Fitting a Minibinder to a Bacterial Peptidase A2 Domain

The surface we are covering is a patch of beta strands and their connecting loops, where hydrophobic side chains sit among several arginines. It belongs to a peptidase A2 domain-containing protein from an Omnitrophica bacterium, and our binder is a 94-residue miniprotein. All structures here are computed, and each effect comes from comparing predicted interfaces rather than from measurement.

Here is the target: MSTRIGLDFRRVPDVELLHRGIVHIRLLCRVQFQTLTDNLLVRSAIVDTGAPLCLIPSDLWEQVRTQQFEATRIGGLMMQKDRAIPGRVGILSMTLLDPQSRQYRLTVRAFLAQTTDVPLILGFQDCLEKATVHLSYPRYEAWLEFD

And here is the starting binder: MKDLPLSDYNYIVLVLDPGKDDILVKPAKSKKEVKKVVKKAKKGPPSKSLLDEAKSVVKSLQKNYGIPKVKIIEGGKPIVIIIDIKPKKKKKKK

Co-folded model of the target and the binder:
């Protein structure tokens, strides 16, 4: 039985180039986390088929149960050493949500970044590698399909 | 959503954080607790996409828990969605 998780296209105006009609397009998936309390936290993630790991900012993963491994620096998003992001690889659980209330729970090895200055990113490891990505920009349709 | 321990709570409060595009889903026992959550909420208008996401989360919660009522607080305050989880038990007189 397959589960479809609808994705959203967001047009984000470029502050300096909006007068020229230039906008950025992001492919987003809503992600739910059970916090260490009775609360849930929902944040949109960028779906990034070029990212090897999910990338979790510190203000998020500090509120969630994790099993952290070794300290490391991630340079794969930036090819320069001085832009490497410190953090740890760790395991956490998350639930992908869509507007039709469909859900898919994942447990992933992710990069737990030691900063709040990165977006939440869904990458390949334990996450996108399990899905077929359906994407049509002309139709503004996208979804992940998990078998 | 099935992970919320709702047996002891009367409200769910969604707090929209415009700075992080977060939706915090907090169960609450009383209107006083709801007011406390609203007072602590970060100020500022949420993005249109965050508001749309919050509406979708409300629909998911209503479906999963059979919740009949939604209250939206808007204006010069942070946008907070309050969901009244009415228990089947009658109101208790003070």
């Amino acid at each position: 039985m397959s589960t479809r998780i609808g994705l959203d296209f967001r047009r984000v105006p470029d502050v300096e180039l909006l007068h020229r009609g230039i906008v950025h397009i992001r492919l987003l998936c809503r992600v739910q986390f059970q916090t260490l309390t009775d609360n849930l936290l929902v944040r949109s993630a960028i779906v990034d088929t070029g990212a090897p790991l999910c990338l979790i900012p510190s203000d998020l993963w500090e509120q969630v149960r994790t099993q952290q491994f070794e300290a490391t620096r991630i340079g794969g998003l930036m090819m320069q050493k001085d832009r490497a992001i410190p953090g740890r690889v760790g395991i956490l659980s998350m639930t992908l949500l869509d507007p039709q209330s469909r859900q898919y729970r994942l447990t992933v090895r992710a990069f737990l970044a030691q900063t709040t200055d990165v977006p939440l990113i869904l990458g390949f490891q334990d996450c996108l590698e399990k899905a077929t990505v359906h994407l049509s920009y002309p139709r503004y349709e996208a979804w992940l399909e998990f078998d | 959503m099935k992970d919320l321990p709702l047996s002891d709570y009367n409200y769910i409060v969604l707090v929209l954080d415009p700075g992080k595009d977060d939706i915090l889903v907090k169960p609450a026992k009383s209107k006083k607790e709801v007011k406390k959550v609203v007072k602590k909420a970060k100020k500022g208008p949420p993005s249109k996409s965050l508001l749309d996401e919050a509406k979708s989360v409300v629909k998911s919660l209503q479906k999963n828990y059979g919740i009949p009522k939604v209250k939206i607080i808007e204006g010069g305050k942070p946008i907070v969605i309050i969901i009244d989880i009415k228990p089947k038990k009658k109101k208790k007189k003070k």

The binder's second strand pairs with the target's backbone at Leu40 and Val42. Its second helix lies over the target's Arg30, Val42 and Ser101, while its N-terminal loop reaches the target's Asp38. Every mutation is made in the binder.

With Leu4Phe/Lys20Met/Leu24Asn, the predicted complex seems far more loosely bound than the start. Leu4 originally rests on the target's Leu40, and Leu24 on its Asn39, while Lys20 only grazes the surface. The mutant cannot be placed reliably, so we have no new contacts to explain the loss.

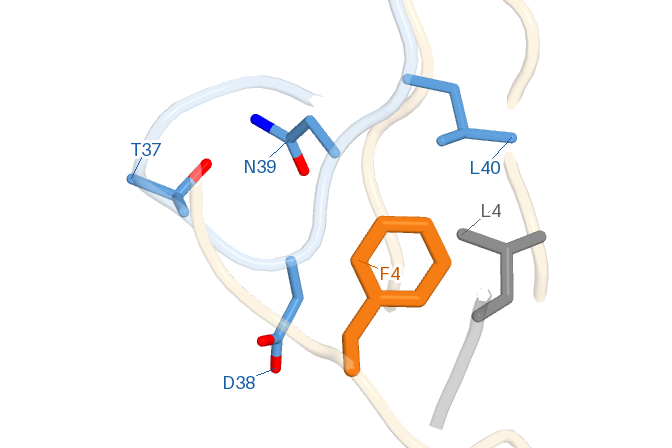
Leu4Phe, laid onto the starting pose near the target's Asp38 and Leu40, with the old side chain gray, the new one orange and target residues blue. Only one of the repeated predictions is pictured each time, with dashes for its possible hydrogen bonds; the description keeps to bonds found in a majority of the models.

After Val25Ile/Glu53Thr, the binder is predicted to hold on more tightly than the start does. Ile25 keeps valine's backbone pairing and packing with the target's Leu40, now with one more carbon. Thr53 gives up glutamate's salt bridge to the target's Arg10 and hydrogen bond to Ser44, but hydrogen-bonds to Arg30, as the binder's Ser49 now does too. A shorter side chain may let the helix settle closer, although either mutation could be responsible. We carry both forward.

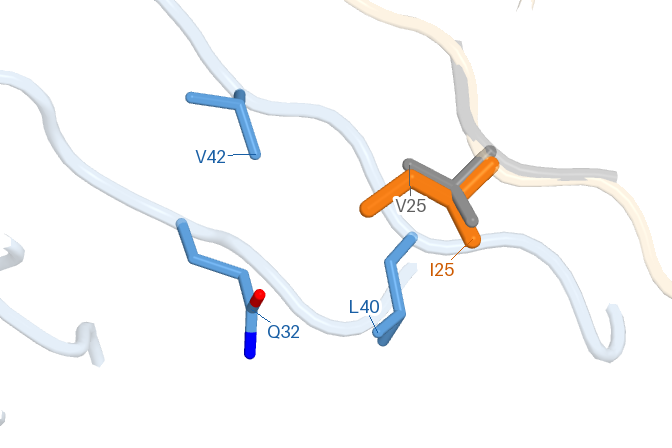
Val25Ile beside the target's Gln32, Leu40 and Val42.

Modelling Ser49Asp/Ser60Met/Val70Glu suggests essentially unchanged binding. On the helix, Asp49 trades hydrogen bonds to the target's Arg30 for a salt bridge to Arg10. Met60 swaps a hydrogen bond to the target's Gln103 for packing against Leu97, Ser101 and Gln103. Position 70 stays out of steady contact. These exchanges may simply balance, and we keep none.

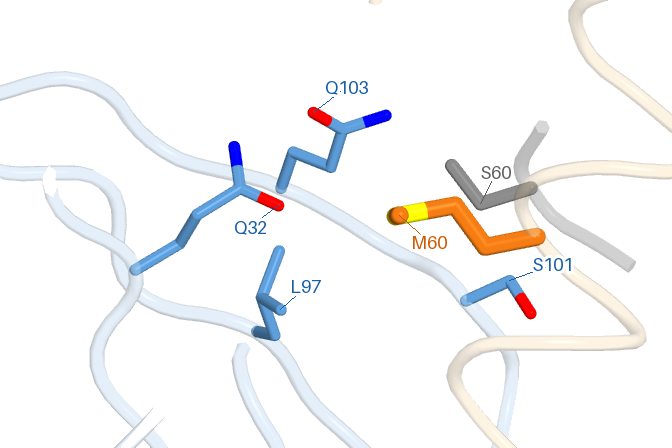
Ser60Met among the target's Leu97, Ser101 and Gln103.

The Lys20Asn/Asp22Tyr/Lys26Thr mutant is predicted to be a much weaker binder than the best design so far. Two salt bridges disappear, from Lys20 to the target's Asp59 and from Asp22 to its Arg43. Tyr22 still packs there, and Thr26 adds a hydrogen bond to the target's Asn39, but these apparently cannot make up for the lost polar pairings.

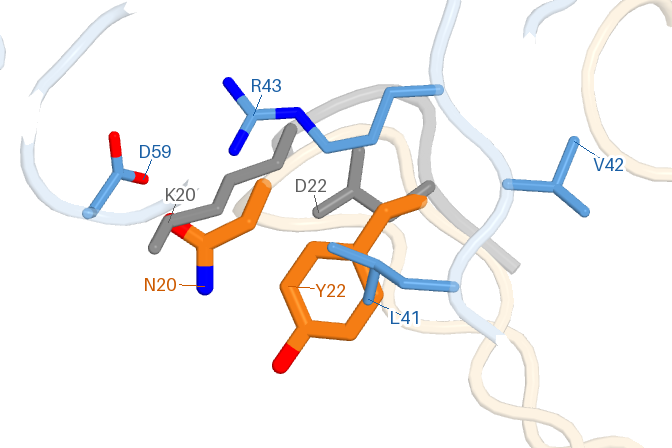
Asp22Tyr and Lys20Asn near the target's Leu41, Arg43 and Asp59.

With Ile25Gly/Leu50Ala, the modelled complex seems far looser. Gly25 retains the backbone bond to the target's Leu40 but has no side chain to pack against it, and glycine's flexibility suits strands poorly. Position 50 makes no steady target contact either way, though shrinking it could also disturb the binder's own fold.

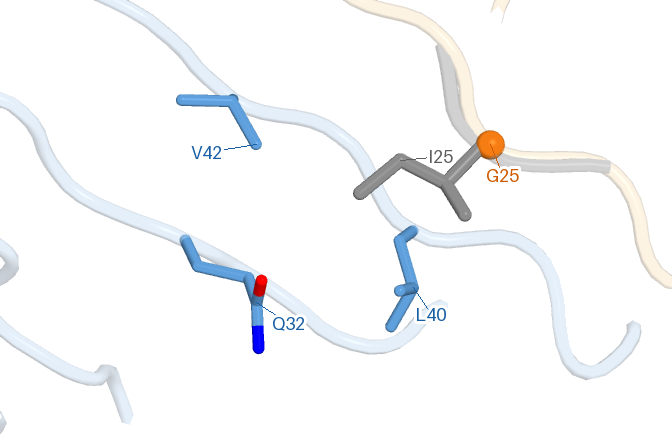
Ile25Gly next to the target's Leu40 and Val42.

After Asp17Asn/Ala28Thr/Ser56Thr, we predict a tighter hold than the best design so far has. Positions 17 and 28 have no steady contact before or after. Ser56 hydrogen-bonds to the backbone of the target's Asp98, whereas Thr56, with its extra methyl group, packs against Arg30, Leu97 and Pro99. The binder's Val57 and Ser60 also gain packing, on the target's Val42 and Leu97 respectively. A snugger helix is a plausible explanation, though no mutation is isolated. All three go forward.

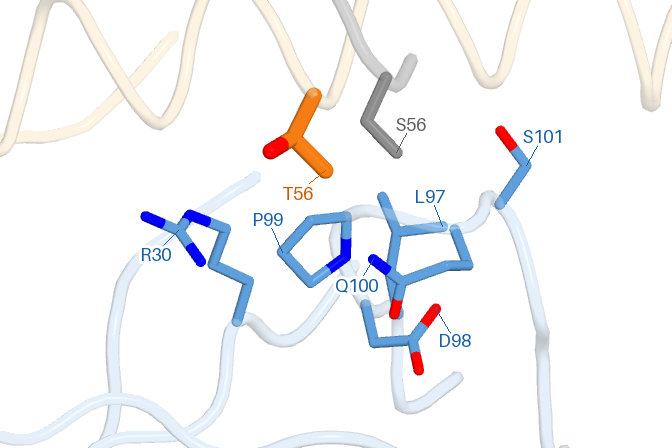
Ser56Thr facing the target's Arg30, Leu97, Asp98 and Pro99.

Assessing Asp3Glu/Pro5Asn suggests no real change in predicted binding. Where Asp3 only skims the target, the longer Glu3 forms a salt bridge to Arg105 and hydrogen bonds to Gln32, Gln34 and Thr95. Meanwhile, the binder's positions 5, 9 and 27 lose touch with the target's Asp38. The loop seems to exchange one foothold for another, so we leave it alone.

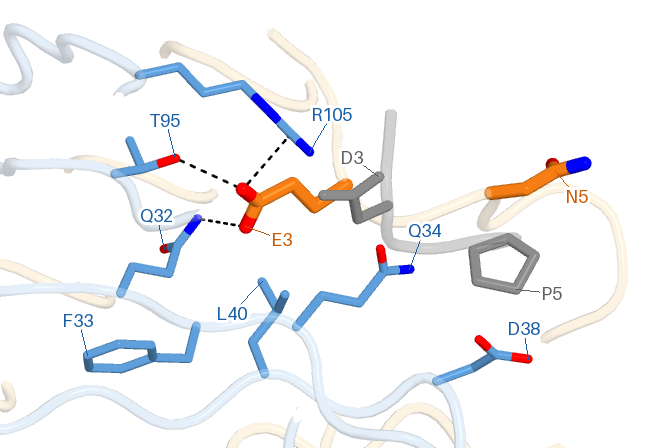
Asp3Glu and Pro5Asn near the target's Gln32, Gln34, Asp38 and Arg105.

Built from the best design so far, Lys20Ile/Asp21Thr/Lys63Phe comes out as the weaker binder in the prediction. Thr21 loses aspartate's salt bridge to the target's Arg10. Position 20 hardly touches with either side chain, and Phe63 rests on the target's Ser101 just as lysine does. The binder's Thr56 and Ser60 also let go of the target's Leu97, so the cost could lie in the helix as well as the strand.

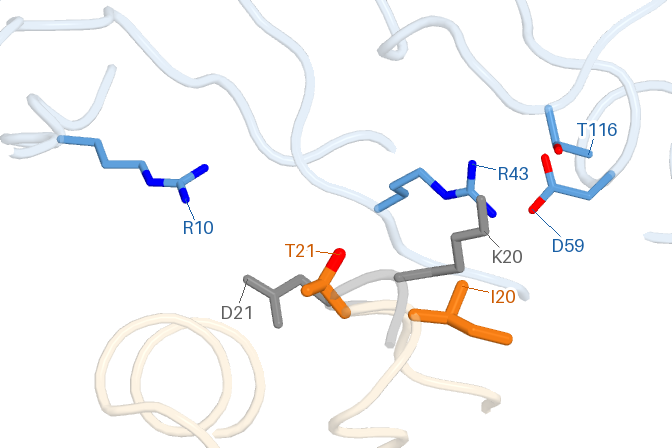
Lys20Ile and Asp21Thr near the target's Arg10, Arg43 and Asp59.

With Ser49Asp/Val57Ile/Asn64Tyr, the computed complex seems more loosely bound. Asp49 turns a hydrogen bond to the target's Arg10 into a salt bridge, and Ile57 still meets its Val42. But Tyr64 abandons asparagine's contacts with the target's Ser101 backbone and Gln103, and the helix again loses Leu97. Perhaps the bulkier side chains keep it from seating.

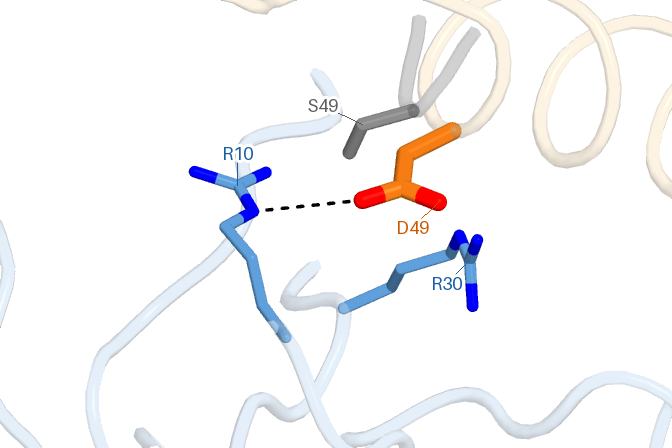
Ser49Asp beside the target's Arg10 and Arg30.

After Pro5Asn/Ser49Asp, the binder is expected to hold on about as tightly as the best design so far. Asn5 loses proline's packing on the target's Asp38, while Asp49 forms salt bridges to both Arg10 and Arg30. Since Asp49 is tolerated here, suspicion for the previous loss shifts toward Ile57 and Tyr64.

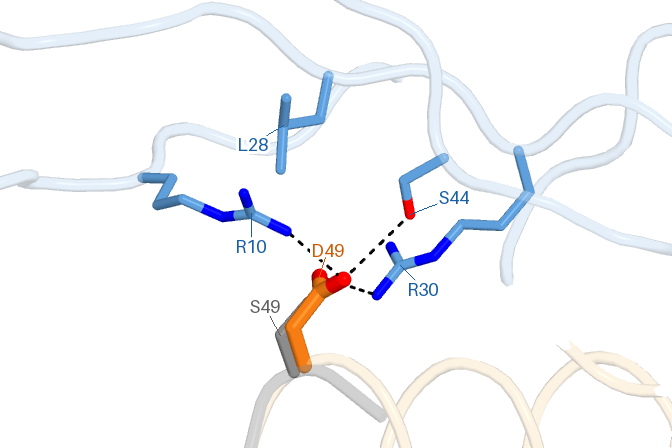
Ser49Asp with the target's Arg10, Arg30 and Ser44.

Modelling Ile25Val/Thr56Ala/Asn64Asp suggests poorer binding. Val25 keeps the same kinds of contact with the target's Leu40. Ala56, however, reaches only the target's Pro99, losing Arg30 and Leu97. Asp64 hydrogen-bonds to the target's Gln103 but, lacking an amide donor, no longer bonds to the Ser101 backbone. Any of the three could contribute.

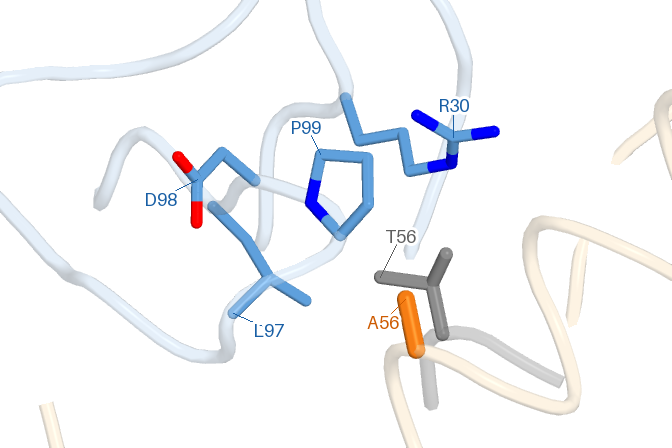
Thr56Ala facing the target's Arg30, Leu97 and Pro99.

The Ser49Asp/Lys59Arg mutant is predicted to be neither stronger nor weaker. Asp49 again pairs with the target's Arg10 and Arg30, and Arg59 reaches the backbone of its Pro99, which lysine only brushes. Why no gain? Exposed polar groups must shed water to pair, and that cost may cancel the benefit.

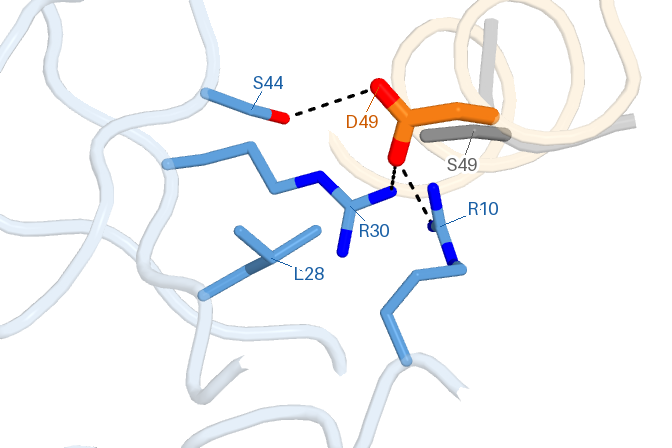
Ser49Asp near the target's Arg10, Leu28, Arg30 and Ser44.

With Pro5Glu/Val57Arg/Lys59Leu, the predicted complex seems looser. Arg57 hydrogen-bonds to the target's Gln32 but gives up valine's packing on Val42, putting a charge where a hydrophobic group probably fits better. Leu59 makes no steady contact, and Glu5 and the binder's Tyr9 both come away from the target's Asp38.

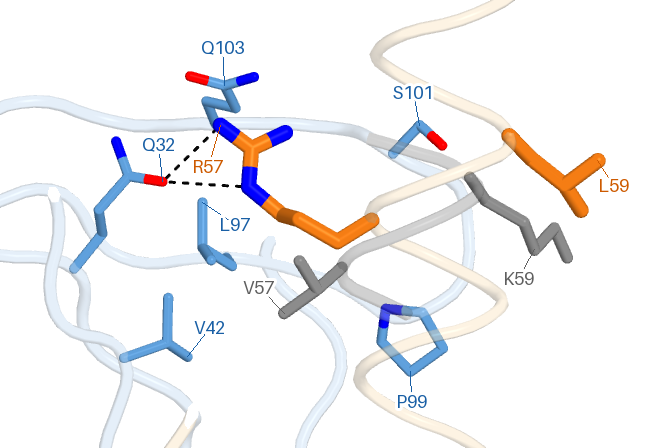
Val57Arg and Lys59Leu near the target's Gln32, Val42 and Pro99.

After Met1Gln/Thr56Leu, the modelled hold is about as tight as before. Position 1 remains marginal. Leu56 keeps threonine's packing on the target's Arg30, Leu97 and Pro99 and adds Asp98, although the binder's Ser60 loses Leu97. This spot seems to accept a larger side chain without rewarding it, so threonine stays.

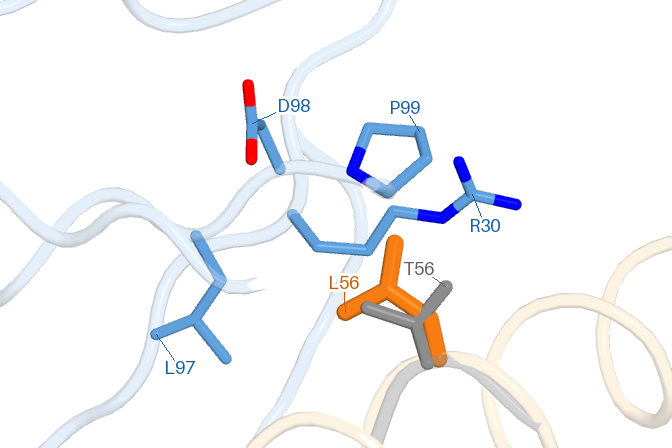
Thr56Leu against the target's Arg30, Leu97, Asp98 and Pro99.

Assessing Pro5Asp/Lys26His/Pro27Leu suggests much poorer predicted binding. His26 adds a hydrogen bond to the target's Asn39, but Leu27 barely reaches the loop on which proline packs, and Asp5 and the binder's Tyr9 lose the target's Asp38. Similar losses at Asp38 were tolerated earlier, so contacts alone do not explain the size of this drop. Removing two rigid prolines, or placing an acid near that aspartate, may matter.

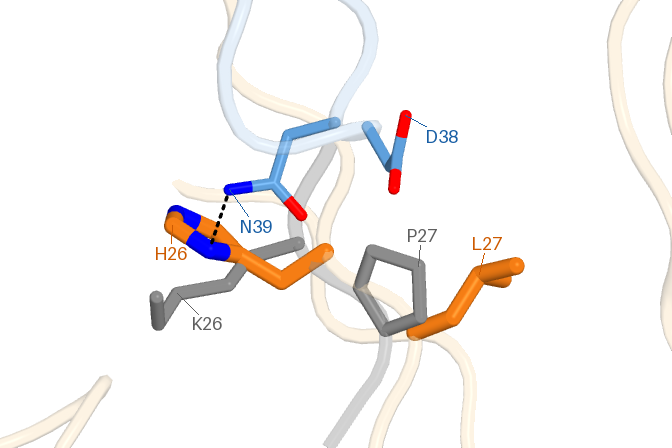
Pro27Leu and Lys26His beside the target's Asp38 and Asn39.

The Asp21Glu/Asp22Gln/Leu24Ile mutant is predicted to match the best design so far, which we retain. Glu21 loses the salt bridge to the target's Arg10. Gln22 replaces the one to its Arg43 with a hydrogen bond and removes a like charge near its Asp59. Ile24 packs as leucine does, on the target's Asn39 and Leu41. So neither salt bridge appears essential, which tempers our reading of the earlier losses here.

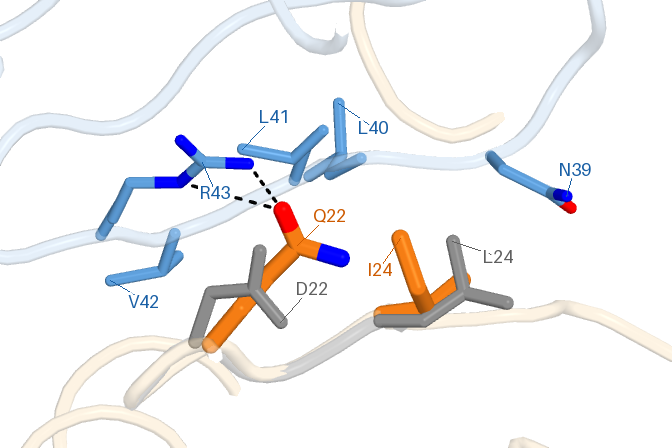
Asp22Gln and Leu24Ile along the target's Asn39, Leu41 and Arg43.

The best design overall carries Asp17Asn/Val25Ile/Ala28Thr/Glu53Thr/Ser56Thr. It has a confidently modelled interface and is predicted to bind far better than the start.

Here is its sequence: MKDLPLSDYNYIVLVLNPGKDDILIKPTKSKKEVKKVVKKAKKGPPSKSLLDTAKTVVKSLQKNYGIPKVKIIEGGKPIVIIIDIKPKKKKKKK

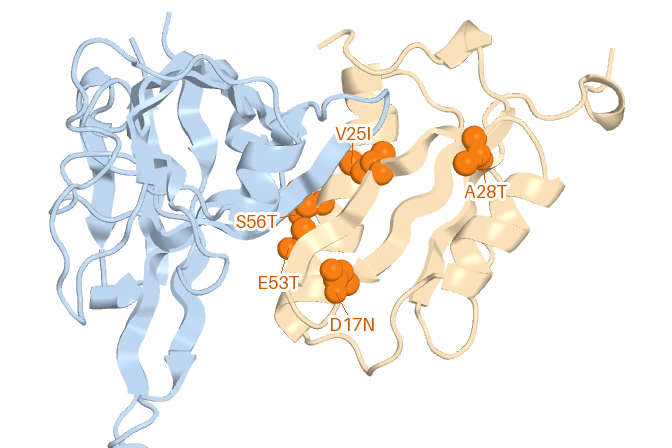
The final complex, with the target pale blue, the binder pale orange and the side chains that differ from the start as orange spheres.

So what does this target want? The predictions favor a strand paired to its Leu40 and Val42 through binder positions 25 and 23, with isoleucine at 25, a branched hydrophobic residue at 24, and aspartate or glutamine at 22 facing the target's Arg43. On the helix, they favor threonine at 53 against the target's Arg30, threonine or leucine at 56 over its Leu97 and Pro99, valine at 57 on its Val42, and asparagine at 64 to bond with its Ser101 backbone.

Mutations came in groups, so the warnings are provisional. The predictions argue against glycine at 25, alanine at 56, bulkier residues at 57, tyrosine at 22 or 64, and replacing Lys20, Lys26 or Pro27. Extra salt bridges from positions 3 and 49 bring no predicted gain, and close packing along the strand and helix looks the better investment.